# Antibody variants against XisI: reading the interface

The target is XisI, a protein from Cyanobacteriota. The site combines a helical patch carrying tyrosine and lysine side chains with neighboring strands and loops, and the binder is an antibody Fv.

Target sequence: MDKLTQYREAVQKLLSQYASDDHSDDQVEVQLIFDVDRDHYQWMNVGWQGFDRVYRCIIHIDIKDGKIWIQQNLTDQNPAEELIKMGVAREDIVLGLQPPYKRPYTDYGVA

Starting design: VH: EVTLKESGPALVKPTQTLTLTCTFSGFSLRYLNFNAGWIRQPPGKALEWLANILVGNLKVYNPSLKNRLTISKDTSKNQVVLTMTNMDPVDTATYYCARQGSDEHSVWGQGTMVTVSS VL: DIQMTQSPSSLSASVGDRVTITCLASEDISNWLAWYQQKPGKAPKLLIYAADKLESGVPSRFSGSGSGTDYTLTISSLQPEDFATYYCQQGLTLSFTFGGGTKVEIK

A model of the two together, with the target as the first chain:
């Protein structure tokens, strides 16, 4: 299995596990949006809490040039470390949420 | 207006584990990314950074204390939590939580005094 | 790990004096430096961020300068309410590394 295929499977498995463990309100839907052709992977919460609109990206991961970009994480989980446990190389993970000047200090990839 | 309030025990015995909570008001931990951290100050001494929880749930610890510290967030309670194991009288200090926005803007709690003695 | 060396550790000054406090970083921190004021029993208050940018509501007698490893806080005309301890803090890395503090006392 080549690295890109392995990374795609790891990302999809991770988000699927997180979404299945989430206990959202019955009026808030968990939506997994996987664009495998363009390598964009999202967990969205969509719905209502009373009168409040819930429309939120909880986690967003991209795969770009063989690297996994963590673009959004609103959870108390650590998707980067979970991906490492699944066999992803640390240098192949970029914390896109951190501004570029801080990325060298994260001990992950810098792109 | 964002405000932070530290809470926890005022007195801890040596070897016990300290747990501190930082409760945010006027800001939801669930829906916004932010940086938050803990700093302590022994009486009459300088500020000492302990730990940060950064955007995307990245956790960073003071290297001299990393084996004793755990930082986490609890979005259901709008709290950031610090745990420090094996407390010693030298750990007697005021403990502050702080939130850091972009460009190093920060908001601090008022601090909570923790005394470690028998 | 970046170390912040702050000098002097204390100084005595009179109202109206010009006060200068220095902060040296062990590495180039590219202007990611903040200055805080702390009064007894209170949390630190942000004065200057990004080396030279004044926080909203902070009097214009406070100014920050410097680059690379060398940074300075200046109080152009010291006021009674400025007697406090001042800290620098680097914000380049993922930590909140502080200097040792400078206590400004009334002469």
């Amino acid at each position: 299995m080549d690295k890109l295929t392995q990374y795609r499977e790891a990302v999809q498995k991770l988000l699927s596990q997180y979404a299945s463990d989430d206990h959202s309100d019955d009026q808030v839907e968990v939506q997994l949006i996987f664009d495998v052709d363009r390598d964009h992977y999202q967990w969205m919460n969509v719905g209502w809490q009373g009168f409040d609109r819930v429309y939120r990206c909880i986690i967003h991961i991209d795969i770009k040039d063989g690297k996994i970009w963590i673009q959004q994480n609103l959870t108390d989980q650590n998707p980067a470390e979970e991906l490492i446990k699944m066999g992803v190389a640390r240098e192949d993970i970029v914390l896109g949420l951190q501004p570029p000047y801080k990325r060298p200090y994260t001990d992950y990839g810098v792109a | 207006e964002v405000t932070l309030k530290e809470s926890g025990p005022a007195l801890v015995k040596p070897t016990q584990t300290l747990t501190l909570t930082c409760t945010f008001s006027g800001f939801s931990l669930r829906y916004l990314n932010f940086n938050a951290g803990w700093i302590r100050q022994p009486p009459g001494k300088a500020l000492e950074w302990l730990a940060n929880i950064l955007v995307g749930n990245l956790k960073v610890y003071n290297p001299s204390l990393k084996n004793r510290l755990t930082i986490s967030k609890d979005t259901s309670k709008n709290q950031v939590v610090l745990t420090m194991t094996n407390m010693d009288p030298v750990d007697t200090a005021t403990y502050y939580c702080a939130r850091q926005g972009s460009d190093e803007h920060s908001v601090w709690g008022q601090g909570t005094m923790v005394t470690v003695s028998s | 790990d970046i170390q912040m060396t702050q000098s002097p550790s204390s100084l005595s000054a009179s109202v109206g004096d010009r006060v200068t406090i220095t902060c040296l970083a062990s590495e180039d921190i590219s202007n990611w430096l903040a200055w805080y004021q702390q009064k007894p029993g209170k949390a630190p208050k942000l004065l200057i961020y990004a080396a030279d940018k004044l926080e909203s509501g902070v009097p214009s007698r406070f100014s920050g300068s410097g680059s690379g490893t060398d940074y300075t806080l200046t109080i152009s005309s010291l006021q009674p309410e400025d007697f406090a301890t001042y800290y620098c803090q680097q914000g380049l890395t993922l930590s909140f590394t502080f200097g040792g503090g400078t206590k400004v006392e009334i002469k």

All structures and binding effects here are computed, with none measured experimentally. Binder residues carry H: or L: for the heavy or light chain, and target residues have no prefix. Numbering is sequential along each chain.

In the starting model, CDR-H1 meets R56 and Q72, while CDR-H2 lies against N73, D76, Q77 and the stretch around L97. The light chain covers the helical patch at Y101, K102, Y105 and T106. Each variant makes one substitution in the best design so far and is compared with that design.

## 1. H:R30→L

H:R30 in CDR-H1 only grazes L74. Replacing it with leucine is predicted to leave binding about the same, so arginine stays. The leucine makes marginal contact with R56 and L74, and neighboring H:Y31 gains a hydrogen bond to R56. The position seems too peripheral for its charge to matter much.

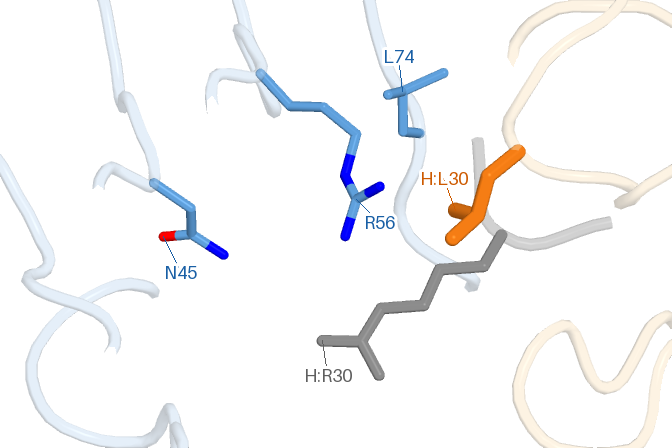
H:R30→L beside target N45, R56 and L74, with the old side chain in gray, the new one in orange and target residues in blue. Here and below, any dashes link polar atoms that lie close in one sampled model; the text counts only contacts that most of the models share.

## 2. H:L54→N

This variant puts a polar asparagine in place of H:L54, a CDR-H2 residue that just brushes Q98. The substitution is predicted to impair binding severely and is dropped. The model gives no reliable placement for the complex, so there are no new contacts to interpret. One possibility is that leucine supports the shape of CDR-H2, whose next few residues contact the target directly.

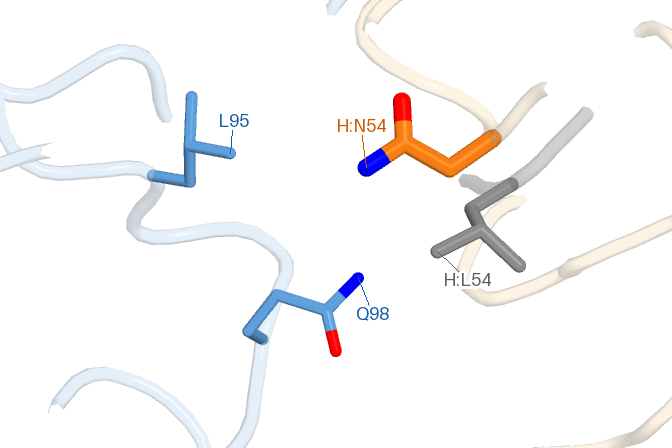
H:L54→N with target L95 and Q98.

## 3. H:N57→S

H:N57 in CDR-H2 hydrogen bonds to the backbone of D76 and Q77 and rests against D76. With serine here, predicted binding is essentially unchanged, and asparagine is retained. Serine still lies against D76 but bonds to the backbone of T75 instead. A small polar side chain can apparently find an alternative partner along this loop.

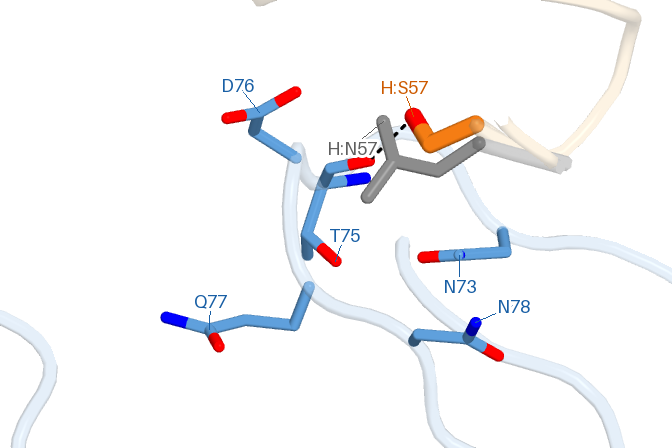
H:N57→S alongside target N73, T75, D76, Q77 and N78.

## 4. H:L32→T

In CDR-H1, H:L32 has only a glancing contact with L74. Threonine in its place is predicted to improve binding greatly, making this the best design so far.

Threonine is no more engaged with L74 than leucine was, although H:L58 now packs against Q98. These contacts hardly explain so large an effect. The smaller, β-branched residue may help the heavy-chain loops settle against the target.

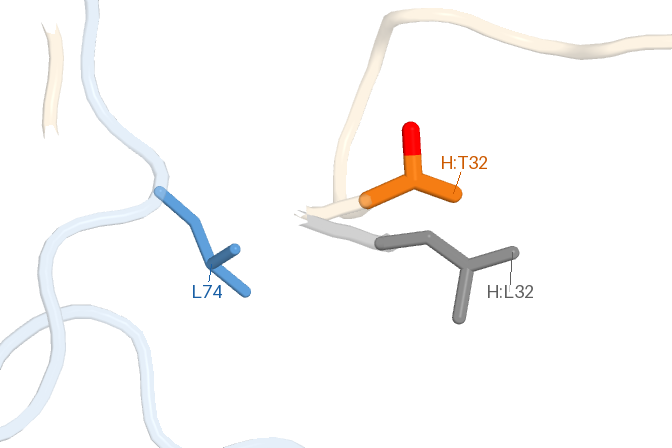
H:L32→T near target L74.

## 5. H:V55→A

H:V55 in CDR-H2 leans on L97 and uses its backbone to hydrogen bond with Q98. Trimming it to alanine is predicted to improve binding, and the substitution is carried forward with H:T32. The backbone bond survives while the L97 contact disappears. This suggests that backbone placement matters more here than side-chain packing, and that valine may be a little bulky for the space.

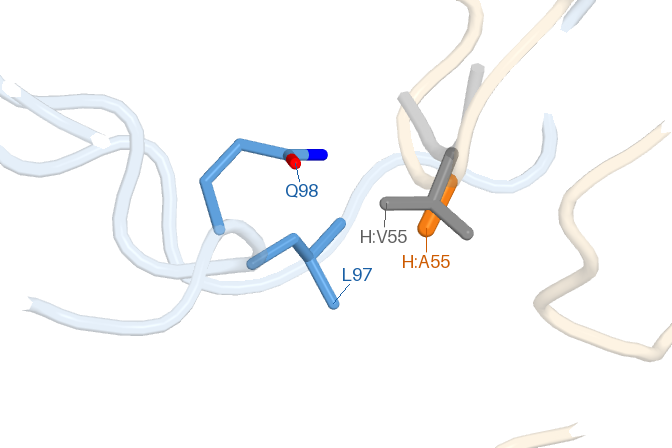
H:V55→A with target L97 and Q98.

## 6. H:N57→H

Histidine now replaces H:N57, which sits against D76 and bonds to the backbone of D76 and Q77. The variant is predicted to impair binding and is set aside.

The ring packs along D76, Q77 and N78, but only the backbone bond to D76 remains. H:Y31 also loses a contact it has with I58 in the best design so far. Given that serine is tolerated, the likely problem is fitting a bulky ring against this loop while keeping good hydrogen-bond geometry.

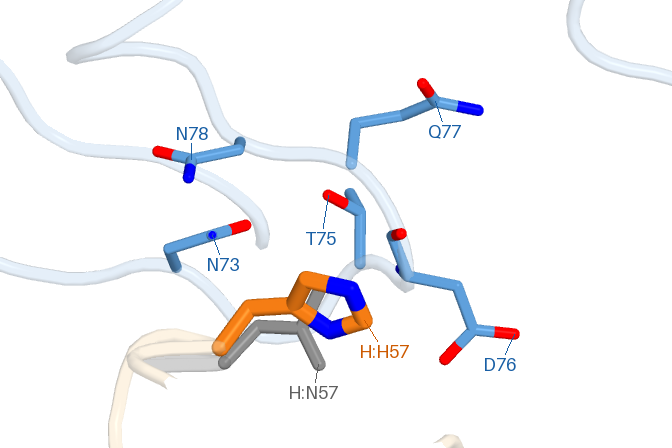
H:N57→H alongside target N73, T75, D76, Q77 and N78.

## 7. L:T93→Y

L:T93 in CDR-L3 touches Y105, and its backbone hydrogen bonds to K102. A tyrosine here is predicted to impair binding, so threonine remains. The new ring still contacts Y105, but the bond to K102 is gone. Accommodating the larger side chain probably shifts the backbone away from the lysine.

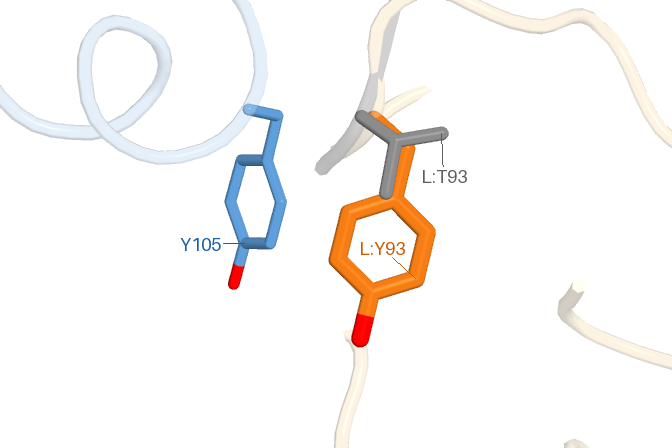
L:T93→Y next to target Y105.

## 8. H:Y31→F

H:Y31 in CDR-H1 lies against R56 and I58, and changing it to phenylalanine removes only the hydroxyl. The prediction shows no appreciable change in binding, and tyrosine is kept. Phenylalanine preserves both contacts and also reaches L74. The aromatic ring appears to do the useful work on this surface, with little help from the hydroxyl.

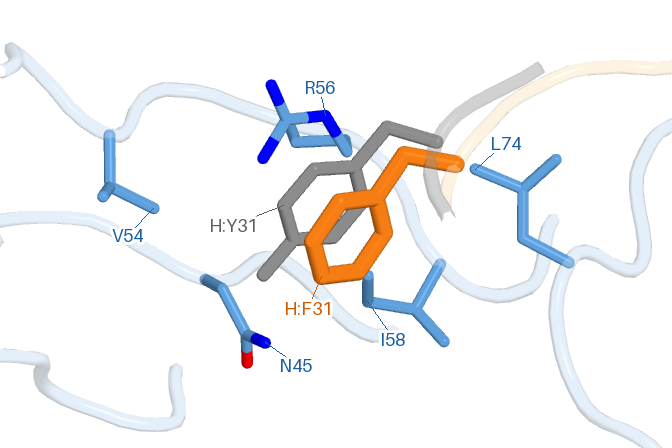
H:Y31→F among target N45, V54, R56, I58 and L74.

## 9. L:E27→L

The CDR-L1 glutamate L:E27, which skims Y105, becomes leucine. Binding is predicted to stay much as it is, and the substitution is not adopted. Leucine makes no consistent contact with the target. Extra hydrophobic surface presumably offers little at a rim position where nothing buries it.

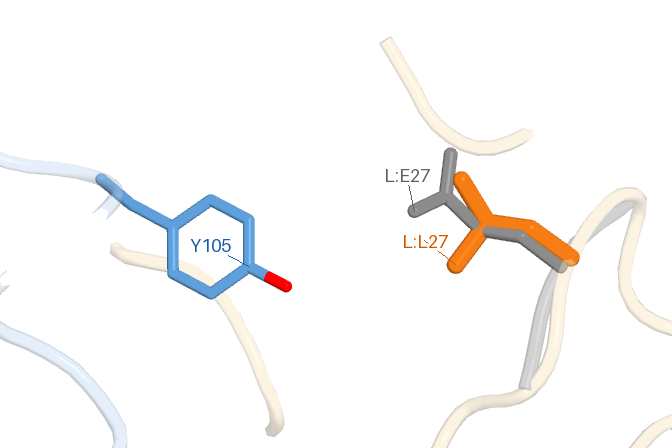
L:E27→L with target Y105.

## 10. L:L92→V

In the best design so far, L:L92 of CDR-L3 contacts both Y101 and Y105. Shortening it to valine has a roughly neutral effect on predicted binding, so leucine stays. Valine keeps Y101 and gives up Y105, while H:Y31 picks up L74. The loss may be affordable because L:T93 and L:L94 also cover Y105.

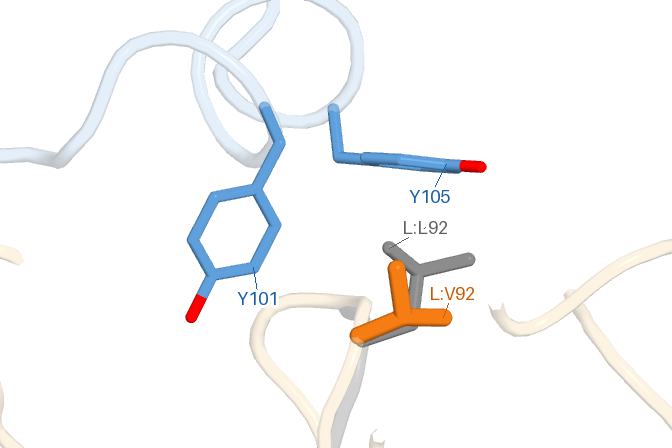
L:L92→V beside target Y101 and Y105.

## 11. L:L94→W

L:L94 in CDR-L3 nestles against K102, Y105 and T106. Enlarging it to tryptophan is predicted to impair binding sharply, and the variant is discarded.

Tryptophan contacts Q98, K102 and Y105 and bonds to the K102 backbone, and framework residue H:K73 gains a salt bridge with D76. However, the T106 contact is lost, L:L92 leaves Y101, and L:T93 loses its backbone bond to K102. The indole seems to make its own contacts at the expense of the rest of the loop.

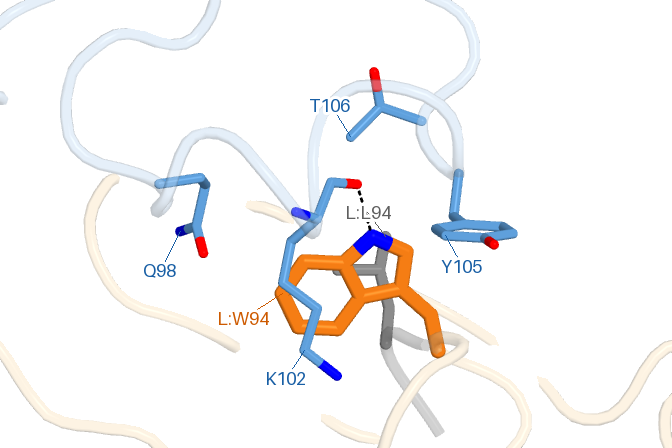
L:L94→W among target Q98, K102, Y105 and T106.

## 12. L:W32→K

L:W32 in CDR-L1 rests on Y101, and this variant exchanges its ring for a flexible, charged lysine. The exchange is predicted to improve binding and joins the best design so far.

Lysine still packs against Y101, and the new interactions appear elsewhere. In CDR-H3, H:D103 forms a salt bridge with K102 and the backbone of H:S102 hydrogen bonds to the same lysine. H:K73 also pairs with D76. A plausible reading is that removing the bulky indole lets CDR-H3 approach the helical patch.

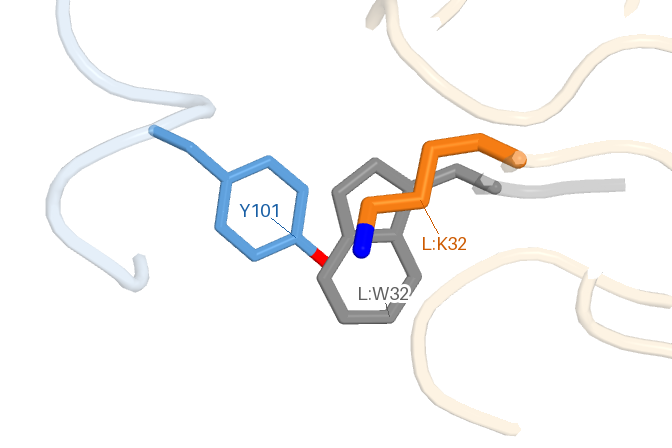
L:W32→K next to target Y101.

## 13. L:L94→Q

Here glutamine takes the place of L:L94 against K102, Y105 and T106. The predicted effect is to impair binding, so leucine is retained.

Glutamine hydrogen bonds to Q98 and the K102 backbone, but packs only against Y105. Meanwhile, the backbone bonds from H:A55 to Q98 and from H:S102 to K102 disappear, as does the salt bridge between H:K73 and D76. The new polar contacts probably cannot repay the lost packing and the disturbed heavy-chain interactions.

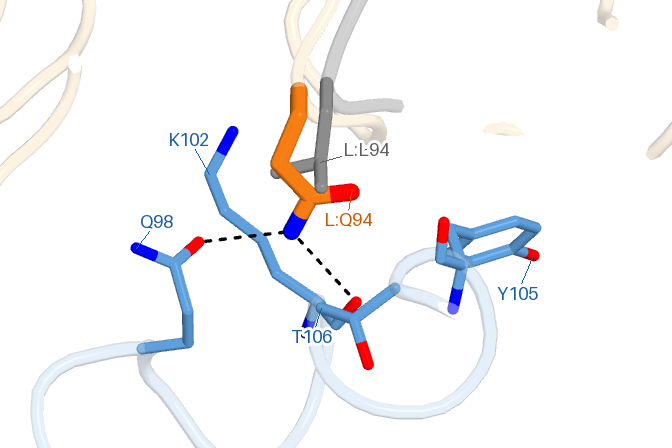
L:L94→Q with target Q98, K102, Y105 and T106.

## 14. H:G56→N

H:G56 in CDR-H2 hydrogen bonds through its backbone to N73. Giving it an asparagine side chain is predicted to impair binding, and glycine stays.

Asparagine bonds to the backbone of I70 and L97 and lies against L95 and L97. H:A55 gains contact with L97, and H:L58 with T106. Yet the N73 bond is lost, along with the packing of H:N57 against D76. Glycine may allow a loop conformation or close approach that is worth more than the added contacts.

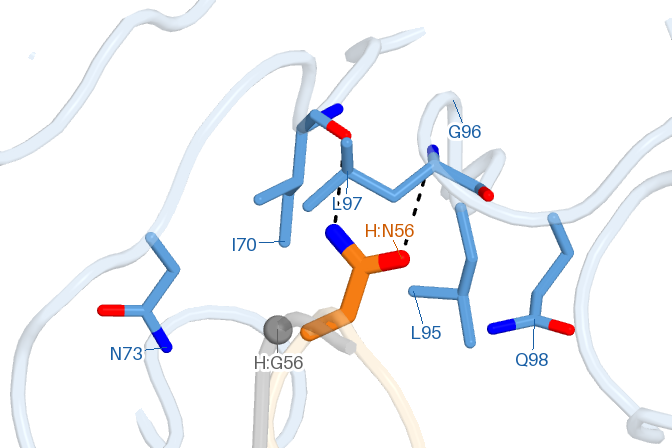
H:G56→N among target I70, N73, L95, G96, L97 and Q98.

## 15. L:L94→I

This substitution swaps L:L94, seated on K102, Y105 and T106, for its isomer isoleucine. Predicted binding holds about level, and the design keeps leucine. Isoleucine touches the same target residues. Taken with tryptophan and glutamine, this suggests that size and nonpolar character matter here more than the exact branching.

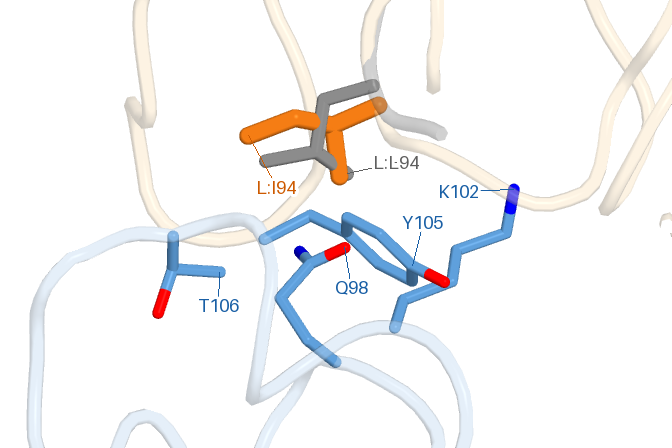
L:L94→I beside target Q98, K102, Y105 and T106.

## 16. H:N33→R

H:N33 in CDR-H1 makes a hydrogen bond to Q72. Arginine at this position is predicted to impair binding substantially and is not carried forward. It loses Q72 and bonds to the backbone of L97 instead. The short amide probably matches the distance to Q72, whereas the long, charged side chain must find room elsewhere.

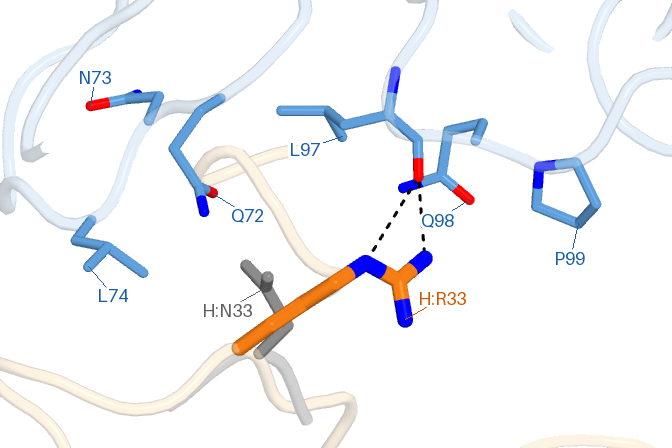
H:N33→R among target Q72, N73, L74, L97, Q98 and P99.

## The best design overall

Variant 12 is the best of the series, combining H:L32→T, H:V55→A and L:W32→K. Together they are predicted to improve binding greatly over the starting design, and the interface is modelled with confidence.

Final sequence: VH: EVTLKESGPALVKPTQTLTLTCTFSGFSLRYTNFNAGWIRQPPGKALEWLANILAGNLKVYNPSLKNRLTISKDTSKNQVVLTMTNMDPVDTATYYCARQGSDEHSVWGQGTMVTVSS VL: DIQMTQSPSSLSASVGDRVTITCLASEDISNKLAWYQQKPGKAPKLLIYAADKLESGVPSRFSGSGSGTDYTLTISSLQPEDFATYYCQQGLTLSFTFGGGTKVEIK

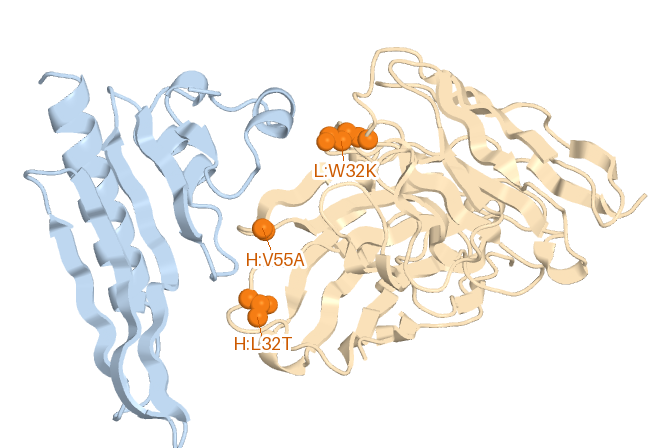
The final complex, with XisI in pale blue, the binder in pale orange and side chains that differ from the start as orange spheres.

## What XisI wants from a binder

On the helical patch, the predictions favor polar partners around K102: the backbones of L:G91, L:T93 and H:S102, plus the carboxylate of H:D103. A medium-sized aliphatic residue, leucine or isoleucine, suits L:94 against K102, Y105 and T106. Large aromatics fare less well here despite the target's tyrosines. Lysine is preferred to tryptophan at L:32, threonine to tyrosine at L:93, and leucine to tryptophan at L:94.

Across the strands and loops, the models favor an aromatic ring at H:31 against R56 and I58, and asparagine at H:33 for Q72. CDR-H2 does best with compact residues: alanine at H:55 and glycine at H:56 for backbone bonds to Q98 and N73, and asparagine or serine at H:57 beside D76. H:L58 against L95 and Q98, and H:K73 paired with D76, complete this surface, though neither is varied.

The predictions also strongly prefer threonine to leucine at H:32 and leucine to asparagine at H:54, so a residue with little target contact is not necessarily free to change. Above all, they argue against side chains that gain contacts of their own while displacing the existing hydrogen bonds to Q72, N73, Q98 and K102.